The target is a DUF2262 domain-containing protein from Chitinophaga lutea.

Target sequence: MQIINKQMDGQVLKGEVLLPGRAQVIQVAFEPDEEIQAPDDEFYAYLISRAAAFVASLSPEAEMAVKEQVSAEITDAAYSQDDEAPIGDAYAQLRDDLQLQQISFFPDDMVWTYSAGTIFAGNIISVQIGYDLEIIEVMVLD

Starting nanobody, numbered sequentially along the chain: DVQLQASGGGSVQAGGSLRLSCVASQNISNFLALGWYRQVPGSQRERVALIVAGNADYAGSVEGRFTISRDNAKNSIYLQMNNLKPEDSAVYYCRAANLVVYWGQGTQVTVSS

Predicted structure:
């Protein structure tokens, strides 16, 4: 995995990577969790190594599965406390509008940041997700 | 925290019209789903009209008579109710939802024979 345009912003190491099967780079960040007060070069080297192993195993099919689950969680929640059938094809509409912008790598998990420019213009969708691709939390942020 | 303030209810004779309004404390473009629901005492709350991802749908009993609309600049959702019937008498609640569901406090609609 080749990280380009590396730069430090505070304690966050930022860069860009090309995921398997993509034509364009995404943003990446390497961040300490709150238990690490003075991260050193070995911390970032470890985190980059873990991220490289993850990216090497990430397939386009696995990326799509995450988009499907994120869309399902948001759409299901929007129909909560409503006993009637969903209208239209909101699940597919949201899924297709999601575009992965950034992955932030932490020691134990990741945050994936999506935009949904047609449906949630001006919002970001933040997904806390394990290295095993289990979604921990989805948030819609301004 | 999102607050929804519903208004515009009242008493009207059958065949009359009312327009309900719901003002949100946040930008309504933040929500996947925006709608109006109604409830009569002792019954379950039912969907009247819903906008999801820009598409509107209506309960069969109100189609052709009711129109849902939104005004993003005013953070407002509306329900225009025409040709009202006694069966439309209920408390009407506005609803806004993304990952969290928010309900307005309700506004009473009473339609007399």
């Amino acid at each position: 995995m080749q990280i380009i345009n590396k730069q430090m912003d505070g304690q966050v190491l930022k860069g860009e990577v090309l995921l398997p099967g993509r034509a364009q780079v995404i943003q990446v960040a390497f961040e300490p969790d709150e238990e690490i007060q003075a991260p050193d070069d070995e911390f970032y080297a470890y985190l980059i190594s873990r991220a490289a192993a993850f990216v090497a195993s990430l397939s386009p099919e696995a990326e799509m599965a995450v988009k499907e689950q994120v869309s399902a969680e948001i759409t299901d929640a929007a129909y909560s406390q409503d006993d009637e059938a969903p209208i239209g094809d909101a699940y597919a509409q949201l899924r297709d509008d999601l575009q992965l912008q950034q992955i932030s790598f932490f020691p134990d998990d990741m945050v994936w940041t999506y935009s949904a420019g047609t449906i949630f213009a001006g919002n970001i969708i933040s997904v806390q997700i394990g290295y095993d691709l289990e979604i921990i939390e989805v948030m819609v942020l301004d | 925290d999102v607050q929804l303030q519903a208004s515009g209810g009242g008493s009207v004779q059958a065949g009359g019209s009312l327009r309900l309004s719901c003002v949100a404390s946040q930008n309504i473009s933040n929500f996947l789903a925006l709608g109006w629901y109604r409830q009569v005492p002792g019954s379950q709350r039912e969907r009247v009209a819903l906008i999801v991802a820009g598409n509107a749908d209506y309960a069969g009993s109100v189609e052709g008579r009711f129109t849902i609309s939104r005004d993003n600049a005013k953070n407002s959702i509306y329900l225009q109710m025409n040709n009202l019937k006694p069966e439309d008498s209920a408390v009407y609640y506005c609803r806004a939802a993304n990952l969290v569901v928010y309900w307005g406090q309700g506004t009473q609609v009473t339609v007399s024979s």

Nothing here was measured: all structures and effects on binding are computed predictions.

## Mutant 1: Val101 to Ile

What happens when the binder's Val101, in CDR3, is changed to Ile?

Result: Predicted binding is weaker. Val101 rests against the target's Ser80 and Gln81, whereas the mutant has no reliable pose from which to read contacts. The starting design remains the incumbent, the best design so far.

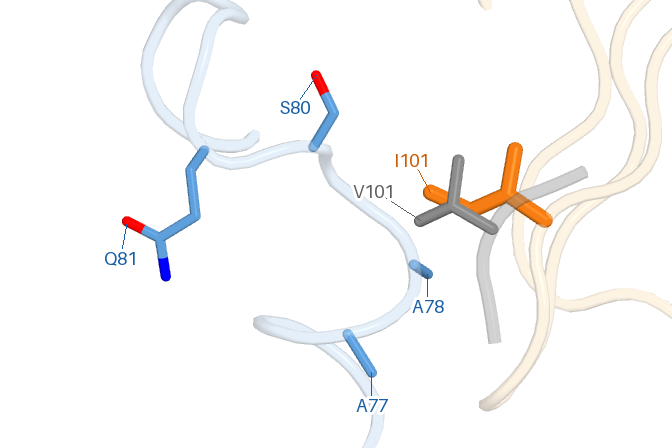
Val101 to Ile near target Ala77, Ala78, Ser80 and Gln81, with the old side chain gray, the new one orange and target residues blue. Each close-up shows one of several predicted models, with close polar atoms joined by dashes; the text counts only contacts that most of the models share.

## Mutant 2: Ala33 to Thr

How does the binder fare with Ala33 to Thr, in CDR1?

Result: The mutation is expected to enhance affinity. Ala33 only grazes the target's Ala78, while the larger Thr reaches target Tyr79, plausibly filling spare room. Binder Asn30 also gains contact with target Asn123, though binder Arg47, Val52 and Asn55 each give up an interaction. This mutant becomes the incumbent.

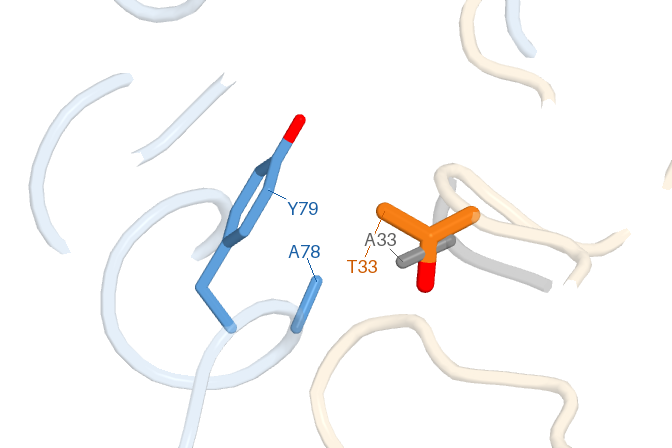
Ala33 to Thr, with target Ala78 and Tyr79.

## Mutant 3: Val101 to Ile

With Thr33 in place, what does Val101 to Ile do in the binder?

Result: The mutant ranks far lower. Val101 now touches the target's Gln81, and Ile adds Ser80, but binder Arg47 loses its hydrogen bond to the backbone of target Glu84. Ile has fared worse in both backgrounds, so its extra carbon may be hard to accommodate against this polar loop. Val101 stays.

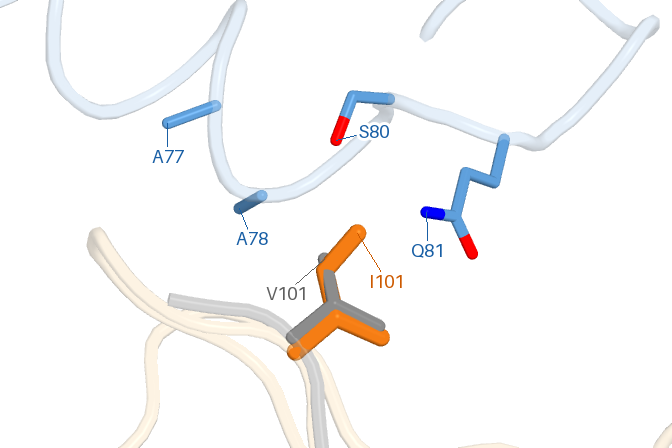
Val101 to Ile, beside target Ala77, Ala78, Ser80 and Gln81.

## Mutant 4: Ser29 to Thr

What is the effect of Ser29 to Thr in the binder's CDR1?

Result: Predicted binding is essentially unchanged. Both side chains merely skim the target's Ile119, Phe120, Ala121 and Asn123, so an added methyl probably has little to act on. Binder Asn30 loses contact with target Asn123, and binder Arg47 its salt bridge to target Glu84, at no evident cost. The incumbent keeps Ser29.

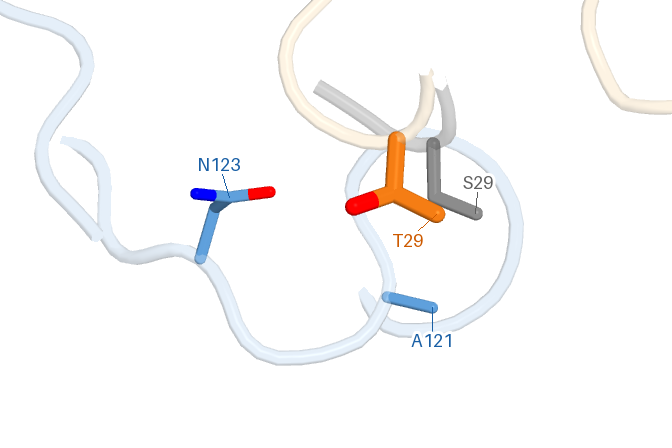
Ser29 to Thr, with target Ala121 and Asn123.

## Mutant 5: Leu32 to Met

How does the CDR1 mutation Leu32 to Met affect the binder?

Result: The modelled interaction gets stronger. Leu32 sits against the target's Ile74, Thr75, Ala78 and Phe120. Met loses Ile74 here but keeps the others and reaches Leu94 and Ile119, suggesting that a longer, flexible chain suits this largely hydrophobic pocket. Next door, binder Thr33 gains a hydrogen bond to the backbone of target Ala78, while binder Arg47 loses its salt bridge to target Glu84. Met32 joins Thr33 in the incumbent.

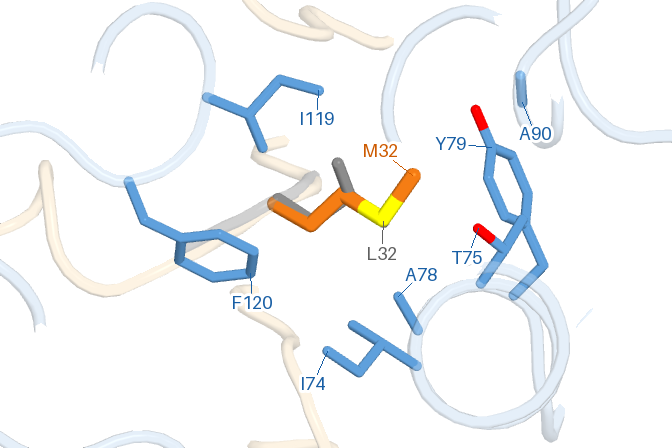
Leu32 to Met, among target Ile74, Thr75, Ala78, Tyr79, Ala90, Ile119 and Phe120.

## Mutant 6: Asn30 to Leu

What follows from changing the binder's Asn30 to Leu, also in CDR1?

Result: The mutation is predicted to improve binding greatly. Asn30 hydrogen-bonds to the target's Asn123 and Asp142. Leu cannot make those side-chain bonds, but lies against both residues and also covers Val140 and Leu141 on a target strand. Binder Ser29 now hydrogen-bonds to Asn123 through backbone and side chain, while binder Leu99 lets go of Val140. The likely gain is buried nonpolar surface, with a neighbour taking over the polar role. Leu30 is carried forward with Met32 and Thr33.

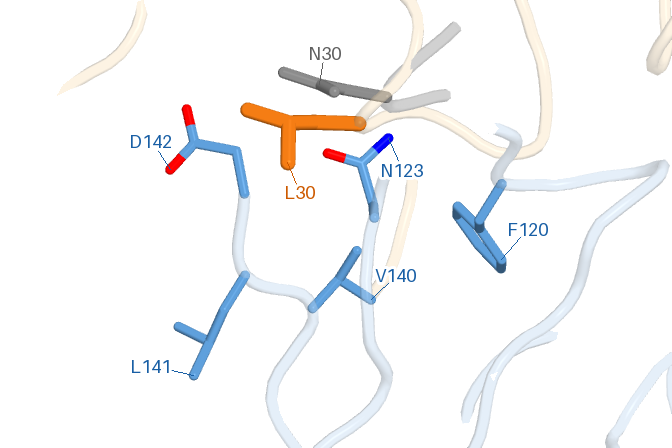
Asn30 to Leu, with target Phe120, Asn123, Val140, Leu141 and Asp142.

## Mutant 7: Thr33 to Ala

What if the binder now reverts Thr33 to Ala?

Result: Predicted binding is much weaker. Thr33 contacts the target's Ala78 and Tyr79 and hydrogen-bonds to the Ala78 backbone; Ala, lacking a hydroxyl, only brushes Ala78. Binder Leu30 and Met32 also lose target Val140 and Ile119, respectively, and gains elsewhere do not compensate. Together with Mutant 2, this suggests that Thr helps seat CDR1. It is retained.

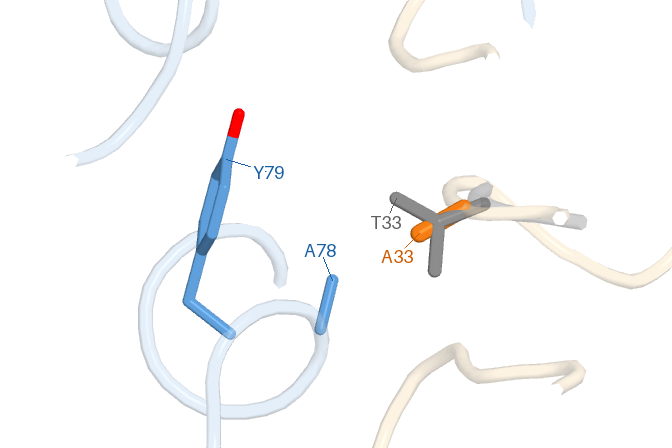
Thr33 to Ala, beside target Ala78 and Tyr79.

## Mutant 8: Met32 to Tyr

Where does Met32 to Tyr leave the binder?

Result: It ranks far below the incumbent. Tyr keeps all of Met's target partners, which again include Ile74, and adds a hydrogen bond to the backbone of Ala90. Binder Arg47 and Arg95 even gain salt bridges. However, binder Leu30 loses target Asn123 and Val140, and binder Ser29 loses its backbone bond to Asn123. The rigid ring may enter the pocket at the expense of the rest of the loop. Met32 stays.

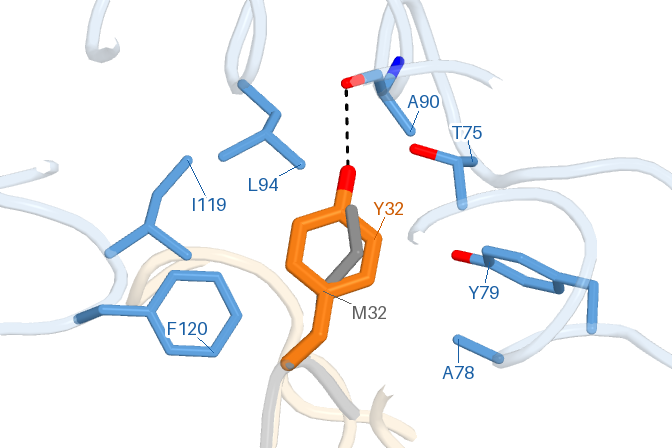
Met32 to Tyr, among target Thr75, Ala78, Tyr79, Ala90, Leu94, Ile119 and Phe120.

## Mutant 9: Leu30 to His

How does Leu30 to His change the binder's prospects?

Result: The mutation is expected to reduce affinity sharply. His hydrogen-bonds to the target's Asp142 but gives up Leu's contacts with Asn123, Val140 and Leu141. Binder Ser29 also loses its side-chain bond to Asn123, though binder Leu99 picks up target Glu73 and Val140. As with Asn30, bonding to Asp142 seems worth less than covering the strand. The incumbent keeps Leu30.

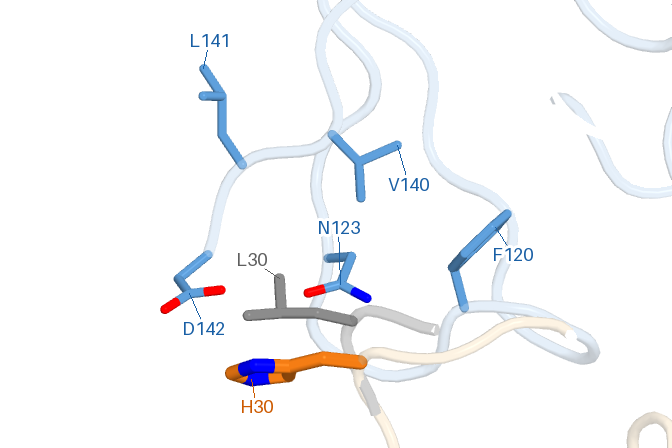
Leu30 to His, with target Phe120, Asn123, Val140, Leu141 and Asp142.

## Mutant 10: Leu99 to Asn

In the binder's CDR3, what comes of Leu99 to Asn?

Result: The modelled interaction gets much weaker. Leu99 nestles against the target's Ile74, Val138 and Met139, all nonpolar. Asn, similar in size but polar, trades this packing for a hydrogen bond to the Val138 backbone, probably poor compensation on such a surface. Binder Val101 also loses target Gln81. Leu99 is kept.

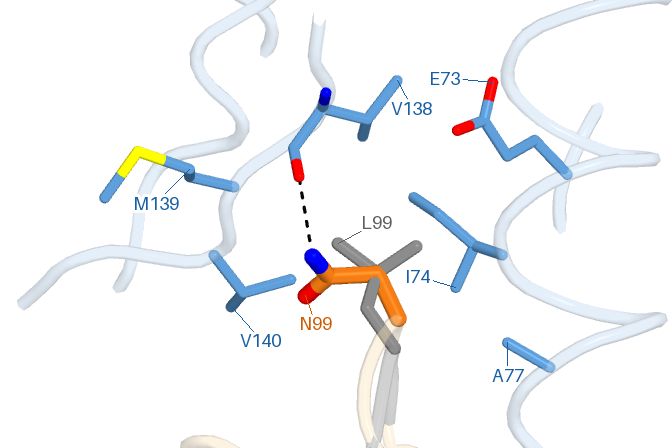
Leu99 to Asn, near target Glu73, Ile74, Ala77, Val138, Met139 and Val140.

## Mutant 11: Met32 to Phe

What does the binder's Met32 to Phe mutation do?

Result: It is predicted to impair binding severely. Phe touches every target residue that Met does, plus Ala90, yet binder Thr33 loses its hydrogen bond to the Ala78 backbone. Since Phe and Tyr both fare badly, the ring is a likelier cause than Tyr's hydroxyl: each adds to position 32's contacts while disturbing a neighbour. The incumbent is unchanged.

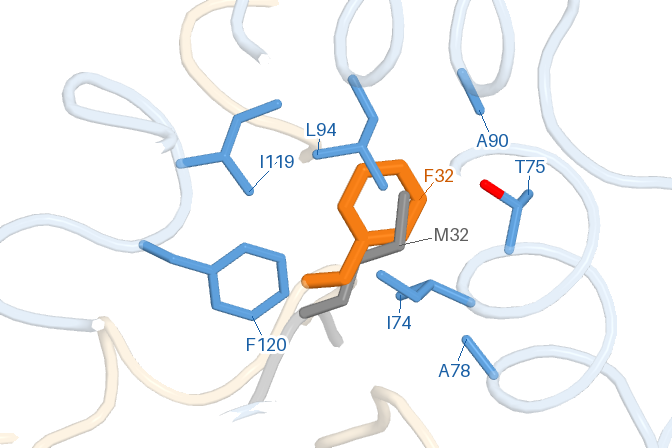
Met32 to Phe, among target Ile74, Thr75, Ala78, Ala90, Leu94, Ile119 and Phe120.

## Mutant 12: Leu30 to Phe

How does the binder respond to Leu30 to Phe?

Result: Predicted binding is far weaker. The pose shifts, and Phe finds no lasting contact to replace Leu's hold on the target's Asn123 and Val140 to Asp142. Binder Ser29 loses its bonds to Asn123, and binder Thr33 its packing against target Ala78. Hydrophobicity alone seems insufficient, and Leu's size and shape probably matter too. Leu30 remains.

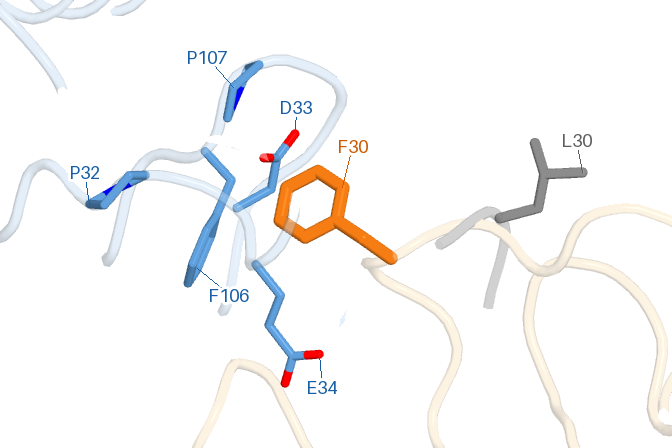
Leu30 to Phe, with the old binder laid onto the new pose and target Pro32, Asp33, Glu34, Phe106 and Pro107 drawn.

## Mutant 13: Phe31 to Leu

What happens with Phe31 to Leu in the binder's CDR1?

Result: The mutant ranks much lower. Phe31 makes only glancing contact with the target's Ile119 and Phe120, yet with Leu no dependable pose emerges. Direct contacts do not explain so large a drop. Phe31 is retained.

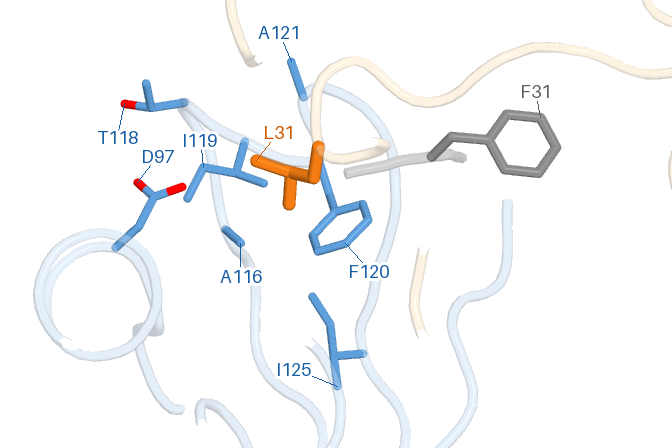
Phe31 to Leu, with the mutant laid onto the earlier design's pose near target Asp97, Ala116, Thr118, Ile119, Phe120, Ala121 and Ile125.

## Mutant 14: Phe31 to Ile

What about Phe31 to Ile at the same binder position?

Result: A large reduction in affinity is expected. Ile still grazes the target's Phe120, but the neighbours loosen: binder Ser29 loses its side-chain bond to target Asn123, Leu30 loses target Val140, and Met32 loses target Ile119. With both aliphatic replacements faring badly, a reasonable inference is that the Phe ring supports the shape of CDR1. The incumbent keeps it.

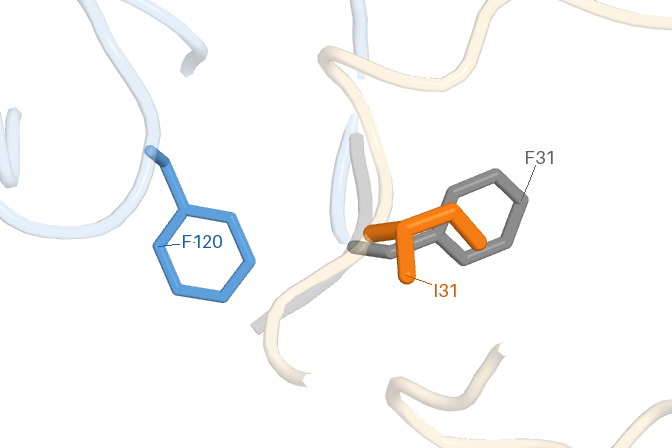
Phe31 to Ile, with target Phe120.

## Mutant 15: Ser29 to Asn

How does Ser29 to Asn compare with the incumbent binder?

Result: The modelled interaction stays about the same. Asn preserves the backbone hydrogen bond to the target's Asn123 and loses the side-chain one, which therefore appears dispensable. Ser29 stays.

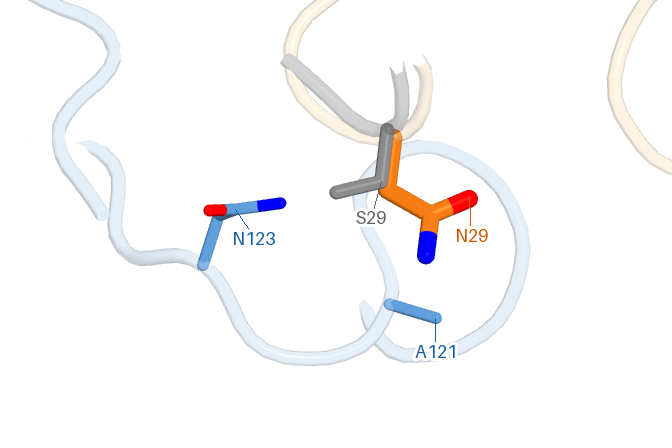
Ser29 to Asn, beside target Ala121 and Asn123.

## What the target wants

The best design is Mutant 6, which combines Ala33 to Thr, Leu32 to Met and Asn30 to Leu. Its predicted binding is far stronger than the starting design's, and its interface is modelled with confidence.

Final sequence: DVQLQASGGGSVQAGGSLRLSCVASQNISLFMTLGWYRQVPGSQRERVALIVAGNADYAGSVEGRFTISRDNAKNSIYLQMNNLKPEDSAVYYCRAANLVVYWGQGTQVTVSS

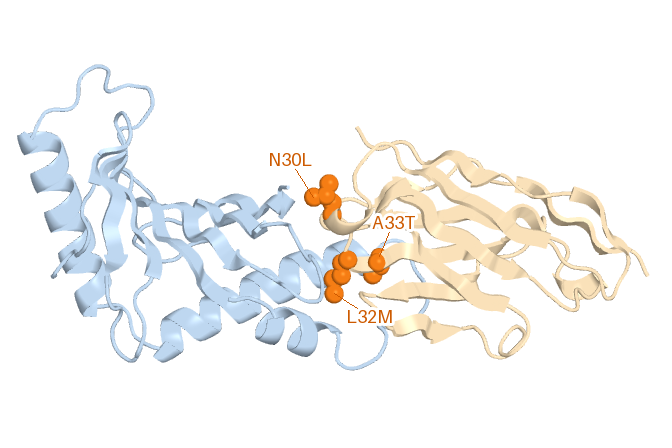
The final complex, with the target pale blue, the binder pale orange and the side chains that differ from the start as orange spheres.

In the binder's CDR1, the predictions favor mid-sized aliphatic Leu30 over the target's Val140 and Leu141, flexible Met32 in the pocket lined by target Ile74, Leu94, Ile119 and Phe120, and Thr33 with its hydroxyl on the target's Ala78 backbone. Binder Phe31 is worth keeping despite its slight contact, while position 29 tolerates small polar residues. In CDR3, they favor nonpolar Leu99 against target Ile74, Val138 and Met139, and compact Val101 beside target Gln81.

Other modelled contacts go untested. Binder Tyr37 and Arg47 engage target Asp82, and binder Trp103 bonds to target Gln81. Binder Leu50, Val52 and Asp57 surround target Ile87, while binder Arg95 and Asn98 bond to the Ala78 backbone.

The predictions argue against rings at binder positions 30 and 32, Leu or Ile at 31, Ala at 33, Ile at 101, and trading nonpolar packing for hydrogen bonds at 30 or 99. They favor side chains that fit their own site while leaving the rest of the loop in place.